# A nanobody against a Paenibacillus DUF1292 domain-containing protein

Target sequence: MELHIQEANMTKNADQSLQGNVVFRLEGYQFPYEISFFSKKGRDWDYSLHFTSESGDEEEFLKLDQRLTDDDDLFDALLDAALEQESEQ

Starting nanobody, numbered sequentially like the target: EVQLQASGGGLVQPGGSLRLSCAASGITVSSYVMSWYRQAPGKQREVVATITRTGYKKYQDSVEGRFTISRDMAKNTVYLQMNSLKPEDTAVYFCNAYTRRPGSPDYWGQGTQVTVSS

Here is the predicted structure of the unmutated complex.
């Protein structure tokens, strides 16, 4: 899996929930995409996938979204990239 | 049935070292986020070290530089190497496994006592 992280961040909210975003390119995909992560307590995570300001491809997007539900290695690599940006805040 | 068997605790002098082991059965350690927690008397259980499925490691500030989490896939075992032990490291240590998908169960091992006495 060749994954290129373009941007990553993680923010802790006042209610202790966590919110992160990762802009990335993945080998085999023509466009970059953005994934948003959310967790109420930092253990289990929901995500949503988005187009970036660059155009994307809808068929590619749907394939990637399905892969994110099935490919724990990709999911965790993206999530870890965001979590590495959580400073000691 | 999932079992996490923690061992390697004991009594040690300040500045000493211990290596904790968490042998897993019923799960594969590389498929889970693995953590060591500790609980001192009268305190809440706190995370000490975590190794994610990708191998990313994170430590509590008070132990960073002194403790090292690792795993051995062939033995299906997670370790916590504890160096430069201090009296404040005295606690029962537990290993934990979970995934970061919603609805996933946690697995906990029985604790192993670490006592650092001056």
């Amino acid at each position: 899996m060749e994954l290129h992280i373009q941007e990553a961040n993680m923010t802790k909210n006042a209610d202790q929930s966590l919110q992160g975003n990762v802009v990335f390119r993945l080998e085999g995909y023509q466009f970059p995409y953005e994934i948003s992560f959310f967790s109420k307590k930092g253990r289990d995570w929901d995500y949503s996938l988005h187009f970036t300001s660059e155009s994307g491809d809808e068929e590619e997007f749907l394939k990637l979204d399905q892969r994110l539900t099935d490919d724990d290695d990709l999911f965790d690599a993206l999530l870890d990239a965001a979590l590495e940006q959580e400073s000691e805040q | 049935e999932v079992q996490l068997q923690a061992s390697g605790g004991g009594l040690v002098q300040p500045g000493g070292s211990l290596r904790l082991s968490c042998a897993a059965s019923g799960i594969t350690v590389s498929s889970y986020v693995m953590s060591w927690y500790r609980q001192a008397p009268g305190k809440q259980r706190e995370v000490v070290a975590t190794i994610t499925r990708t191998g990313y490691k994170k430590y509590q500030d008070s132990v960073e530089g002194r403790f090292t989490i690792s795993r051995d896939m062939a033995k299906n075992t997670v370790y916590l190497q504890m160096n430069s032990l201090k009296p404040e490291d005295t606690a029962v240590y537990f290993c934990n496994a979970y995934t970061r998908r919603p609805g996933s169960p946690d697995y906990w091992g029985q604790g192993t006592q670490v006592t650092v006495s001056s």

All structures and binding effects here are model predictions, and experiments might show something different.

## CDR3 and its surroundings

Problem 1. Binder Y98 packs on target R43, and G103 grazes target D44. Binder R100 packs on target W45 and L79, hydrogen-bonds backbone to backbone with W45, and forms salt bridges with D76 and D80. Give me a call on Y98L, R100L and G103E together: keep, cut, or indifferent?

Solution. Cut; predicted binding worsens greatly. No reliable pose emerges, and the three mutations cannot be judged separately.

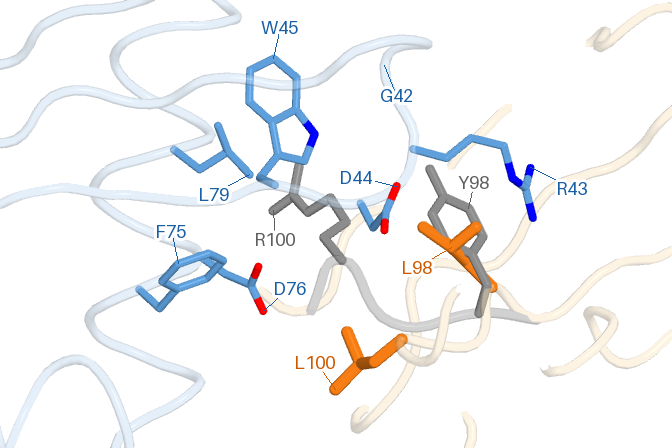
R100L and Y98L overlaid on the earlier pose near target R43, W45 and L79, with old side chains gray, new ones orange and target residues blue. In every panel, a dashed line is a polar contact in that particular model; the discussion ignores those that don't recur across predictions.

Problem 2. Binder R101 forms a salt bridge with target D72, hydrogen-bonds to the L68 backbone and packs on T69 and F75. Does R101I help or hurt?

Solution. It hurts badly in the prediction, leaving the pose uncertain. Isoleucine lacks the reach, charge and hydrogen-bond donors that probably anchor this position.

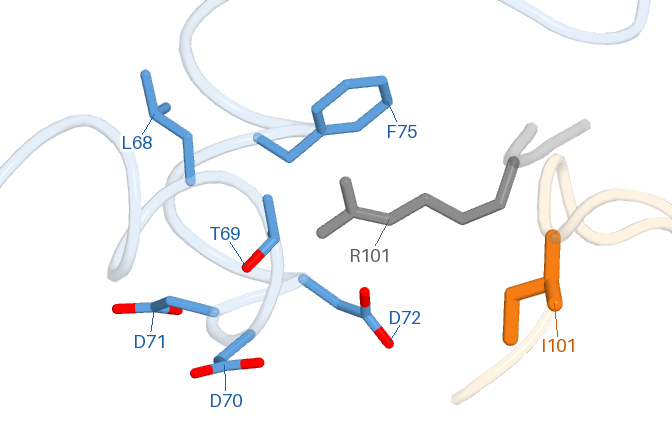
R101I overlaid on the earlier pose near target L68, T69, D72 and F75.

Problem 3. Binder S104 has no lasting target contact. After S104G, how well is this binder predicted to bind?

Solution. Probably better than before. Glycine makes no steady contact either, so contacts do not explain the gain. S104G joins the parent sequence, the best design so far, on which each round builds.

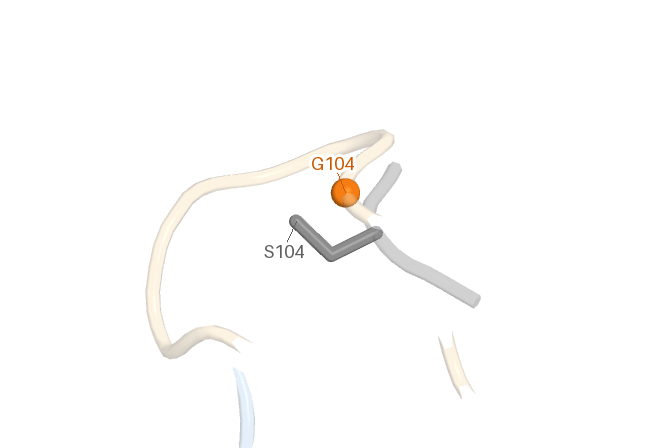
S104G, with no target residue close enough to draw.

Problem 4. In CDR2, binder Y56 packs on target D80, L83 and E84. Binder R100 bridges to target D76 and D80, and P102 rests on target W45. Is a variant with Y56W, R100M and P102Y predicted to bind more weakly than the parent sequence, or more strongly?

Solution. Much more weakly, most likely. The model finds no dependable pose after three contacting residues change at once.

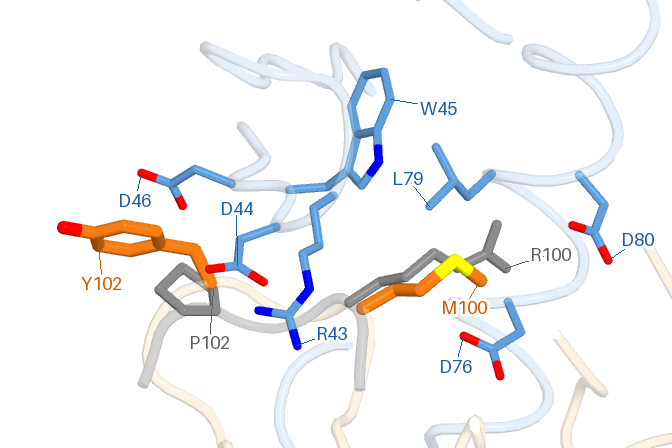
R100M and P102Y near target W45, D76 and D80.

Problem 5. Binder R100 lies against target W45 and L79 while pairing with D76 and D80. What is your call on R100W: keep, cut, or indifferent?

Solution. Cut; modelled binding worsens. Tryptophan keeps the backbone bond and packs on target R43, W45, L79 and L83, while binder Y56 gains a hydrogen bond to the L83 backbone. These gains apparently cannot repay the loss of both salt bridges and of binder R53's packing on target D76.

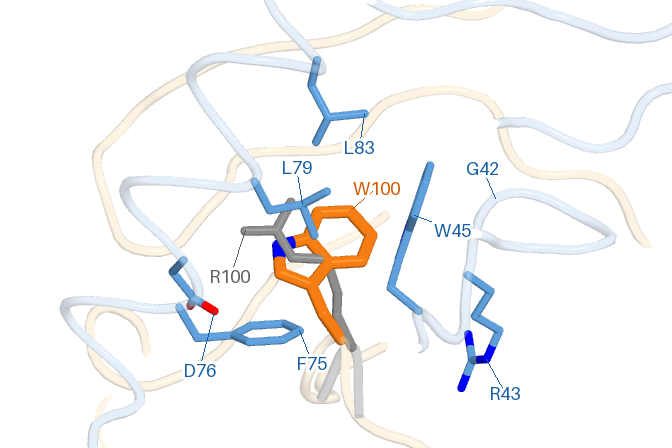
R100W among target R43, W45, L79 and L83.

Problem 6. Binder P102 packs on target W45. Does P102Y alone help or hurt?

Solution. It is predicted to hurt. Tyrosine gains a backbone bond with target W45 and packs on D46, but binder T52 and T54 lose packing on the helix carrying target D76 and D80. The large ring may shift the binder at CDR2's expense.

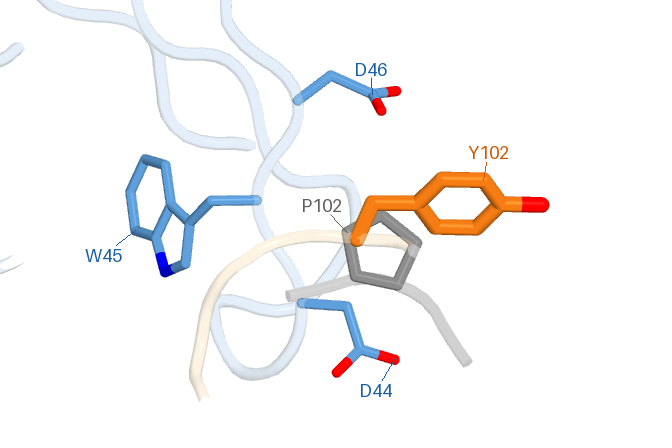
P102Y beside target D44, W45 and D46.

Problem 7. Binder R100 offers a long aliphatic stem to target W45 and L79, and a charge to D76 and D80. After R100L alone, how well is the nanobody expected to bind?

Solution. Probably less well than before. Leucine keeps the backbone bond and packs on target W45, D76 and L79, with the same changes at binder Y56 and R53 as under tryptophan. Both replacements lose the polar link to target D80, a plausible shared cause.

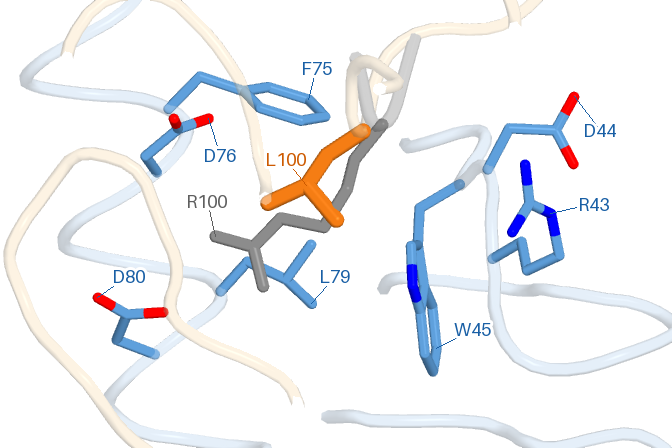
R100L near target W45, D76, L79 and D80.

## The helix around target D80

Problem 8. Binder T54 packs on target D76 and D80 and hydrogen-bonds to D80. Would the T54E variant be expected to bind more weakly or more strongly than the parent sequence?

Solution. More weakly, most likely. Glutamate still packs on target D76, but loses the D80 bond and approaches D73, where like charges probably repel.

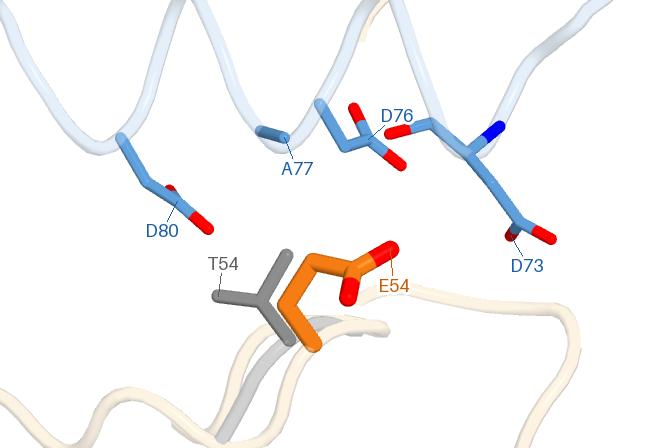
T54E facing target D73, D76 and D80.

Problem 9. Binder R100 spans hydrophobic target W45 and L79 and acidic D76 and D80. Make a call on R100Y: keep, cut, or indifferent?

Solution. Keep; predicted binding improves, although the salt bridges go and binder R53 stops packing on target D72. Tyrosine retains the backbone bond, packs on target W45, F75, D76 and L79, and hydrogen-bonds to D80. Combining a ring with a polar link to D80 may be what sets it apart from arginine, leucine and tryptophan. R100Y enters the parent sequence.

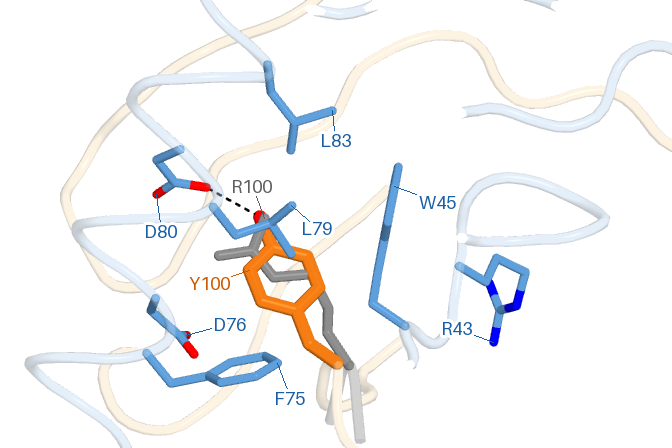
R100Y among target W45, F75, D76, L79 and D80.

Problem 10. Binder Y100 now packs on target W45, F75, D76 and L79 and bonds to D80. Does Y100A help or hurt?

Solution. It hurts, by the model's estimate. Alanine keeps only the backbone bond with target W45. Binder P102 picks up target D46, but binder T52 loses its hydrogen bond and packing with target D80. The tyrosine therefore seems to support CDR2 as well as fill space.

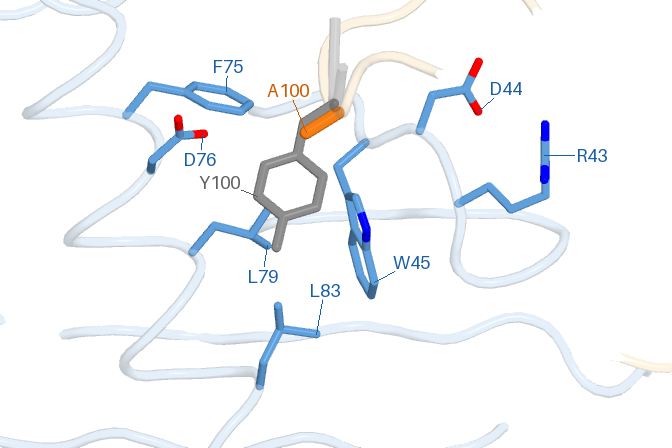
Y100A near target W45, F75 and L79.

Problem 11. Binder Y56 packs on target L83 and E84. How well is the nanobody predicted to bind after Y56H?

Solution. Probably far less well than before. Histidine hydrogen-bonds to target E84 and packs on D80 and E84, but leaves L83, and binder T54 loses its packing on target D80. The smaller, more polar ring likely covers the leucine poorly.

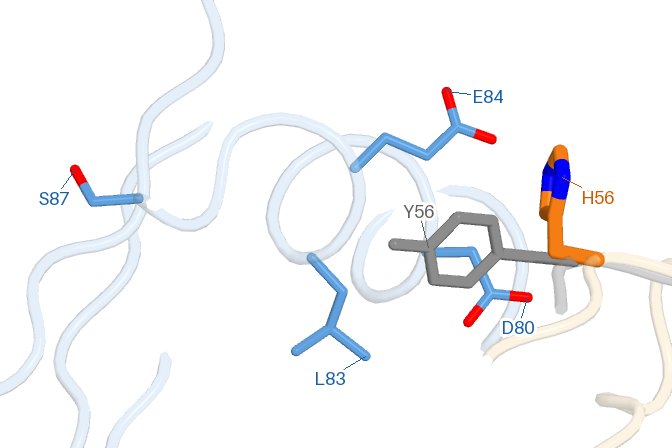
Y56H beside target D80, L83 and E84.

Problem 12. Binder R53 forms salt bridges with target D73 and D76 and bonds to the D72 backbone. Binder T99 brushes target R43, and Y100 sits between target W45 and D80. Would R53K, T99N and Y100E together weaken or strengthen predicted binding?

Solution. Weaken it greatly, most likely; no convincing pose is found. A glutamate facing target D76 and D80 is a natural suspect, though it is not tested alone.

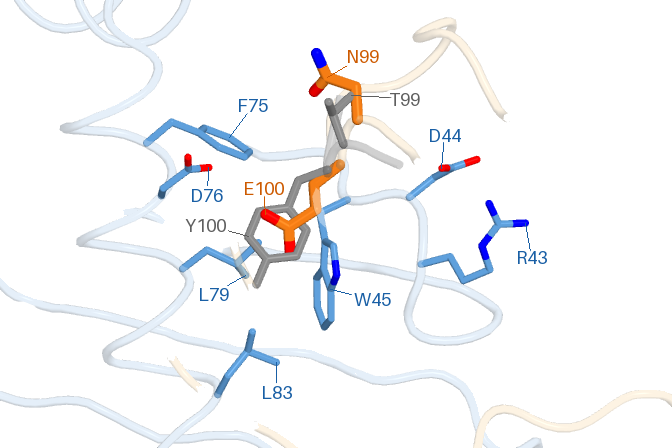
Y100E and T99N near target R43, W45 and D76.

Problem 13. Binder T54 bonds to target D80 and packs on D76 and D80. Binder P102 rests on target W45, while P105 has no stable contact. Give me a call on T54S, P102S and P105S: keep, cut, or indifferent?

Solution. Cut; computed binding worsens sharply. Binder S54 holds target D80 but leaves D76, S102 only skims target D44 to D46, and S105 makes no steady contact. Packing on target L83 passes from binder Y56 to Y100. Losing two prolines may also loosen CDR3, but the causes cannot be separated.

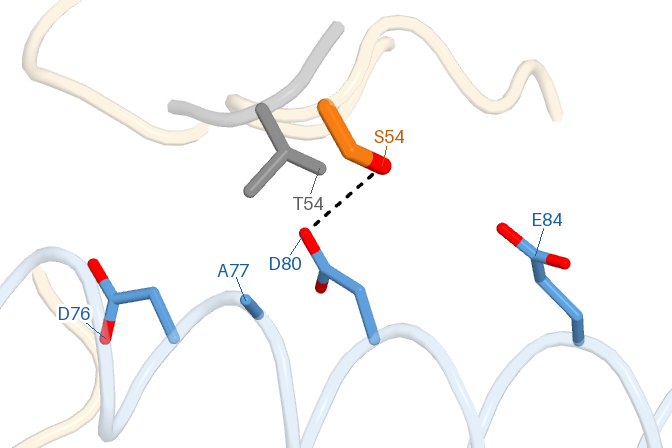
T54S near target D76, A77 and D80.

Problem 14. Binder K58 forms a salt bridge with target E86, T99 grazes target R43, and Y100 links target W45 with D80. Do K58L, T99S and Y100L help or hurt?

Solution. They are expected to hurt severely, and the pose becomes unreliable. Leucine at binder position 100 already falls short alone, so this says little about the other two mutations.

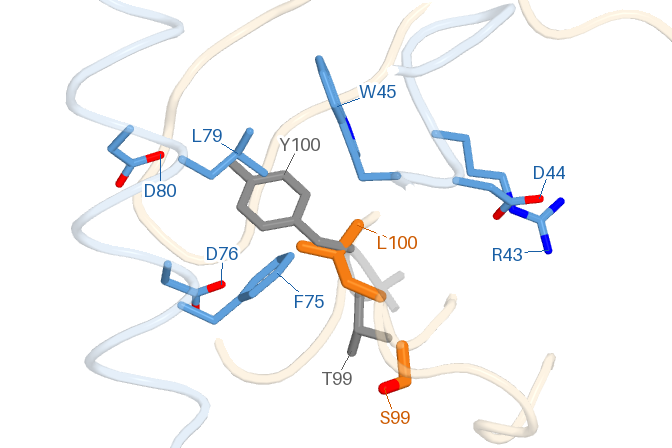
Y100L and T99S near target R43, W45 and D80.

## Target R43 to D46 and the flanking contacts

Problem 15. Binder Y32, in CDR1, has no steady contact. Binder N96 hydrogen-bonds to target R43, and P102 packs on target W45. After Y32F, N96L and P102I, how well is this binder expected to bind?

Solution. Probably better than before. Binder F32 still has no steady contact, L96 packs on target R43, and I102 spreads across target D44, W45 and D46. Binder Y100 also reaches target L83. Broader packing may explain the gain, though no single mutation can claim it. All three join the parent sequence.

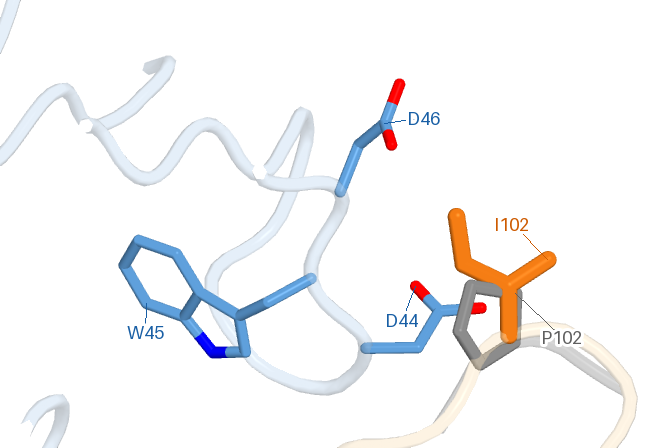
P102I against target D44, W45 and D46.

Problem 16. Binder Y56 lies on target L83 and E84. Is the Y56K variant predicted to bind more weakly or more strongly than the parent sequence?

Solution. Far more weakly, most likely. Lysine packs on target E84 and forms a salt bridge with it, but loses L83. As with histidine, a new polar contact seems a poor trade for tyrosine's broad ring.

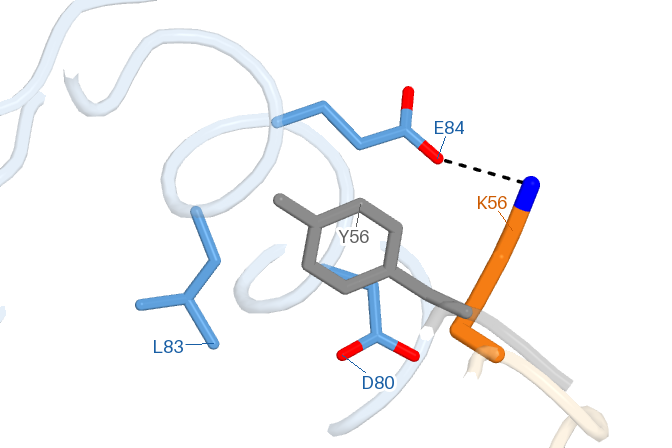
Y56K beside target L83 and E84.

Problem 17. Binder T54 grips target D76 and D80, T99 brushes target R43 and D44, and I102 covers target D44 to D46. Your call on T54S, T99P and I102V: keep, cut, or indifferent?

Solution. Cut; predicted binding drops steeply. Binder V102 keeps its packing and adds a backbone bond with target W45, while P99 just grazes target D44. Binder S54 keeps its hydrogen bond but loses its packing, and T52 stops packing on target D80. Threonine's methyl group may matter, but both T54S variants carry other mutations.

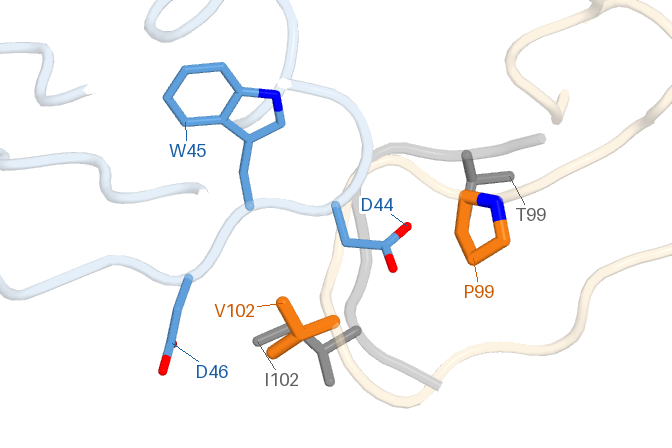
I102V and T99P near target D44, W45 and D46.

Problem 18. Binder R101 engages target L68, T69, D72 and F75. Does R101Y help or hurt?

Solution. It hurts greatly in the prediction. Tyrosine packs on and hydrogen-bonds to target D72, but gives up the salt bridge and the other three partners. Like isoleucine, it apparently cannot match arginine's combination of length and charge.

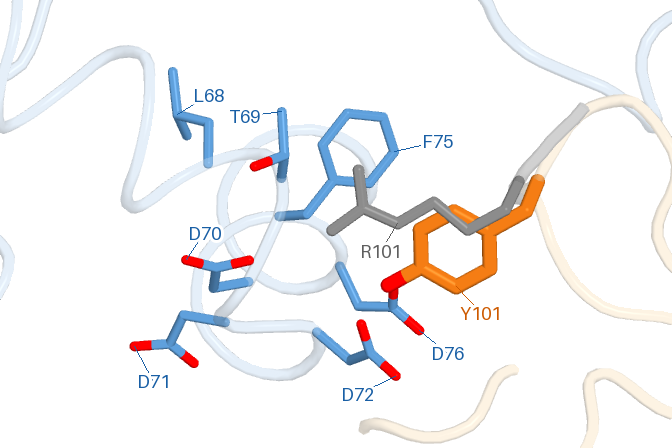
R101Y near target L68, T69, D72 and F75.

## What this target wants from a binder

The best design carries Y32F, N96L, R100Y, P102I and S104G. It is predicted to bind far better than the starting nanobody, with a confidently modelled interface.

Final sequence: EVQLQASGGGLVQPGGSLRLSCAASGITVSSFVMSWYRQAPGKQREVVATITRTGYKKYQDSVEGRFTISRDMAKNTVYLQMNSLKPEDTAVYFCLAYTYRIGGPDYWGQGTQVTVSS

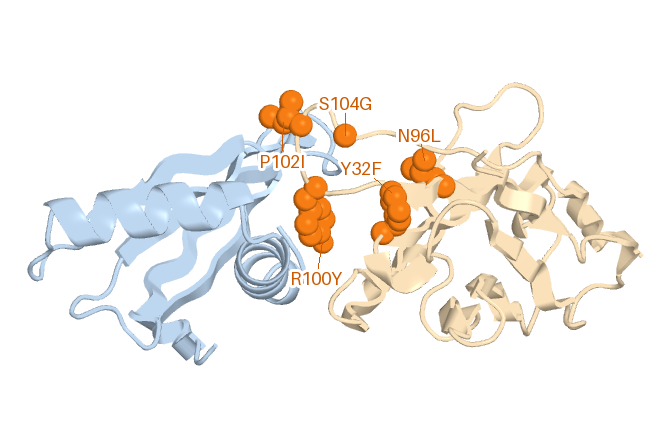
The final complex, with the target pale blue, the binder pale orange and mutated side chains as orange spheres.

The predictions favor tyrosine at binder position 100, packing between target W45 and the helix while bonding to D80. They also favor arginine at 101 for target D72 and the L68 backbone, tyrosine at 56 over target L83 and E84, and threonine at 54 against target D76 and D80. Hydrophobic binder L96 and I102 suit the stretch from target R43 to D46, though they succeed only as part of a group. Glycine is preferred to serine at 104 for reasons the contacts leave open.

Binder T52 bonds to target D80, R53 pairs with target D73 and D76, K58 with target E86, and Y98 and D106 meet target R43. None of these is mutated alone, so their importance is less certain.

The predictions argue against acidic residues facing the acidic helix, a bulky ring at binder position 102, uncharged replacements for R101, and trading Y56's packing for a polar contact. On this acidic surface, they favor side chains that pack well and meet nearby polar groups at the same time.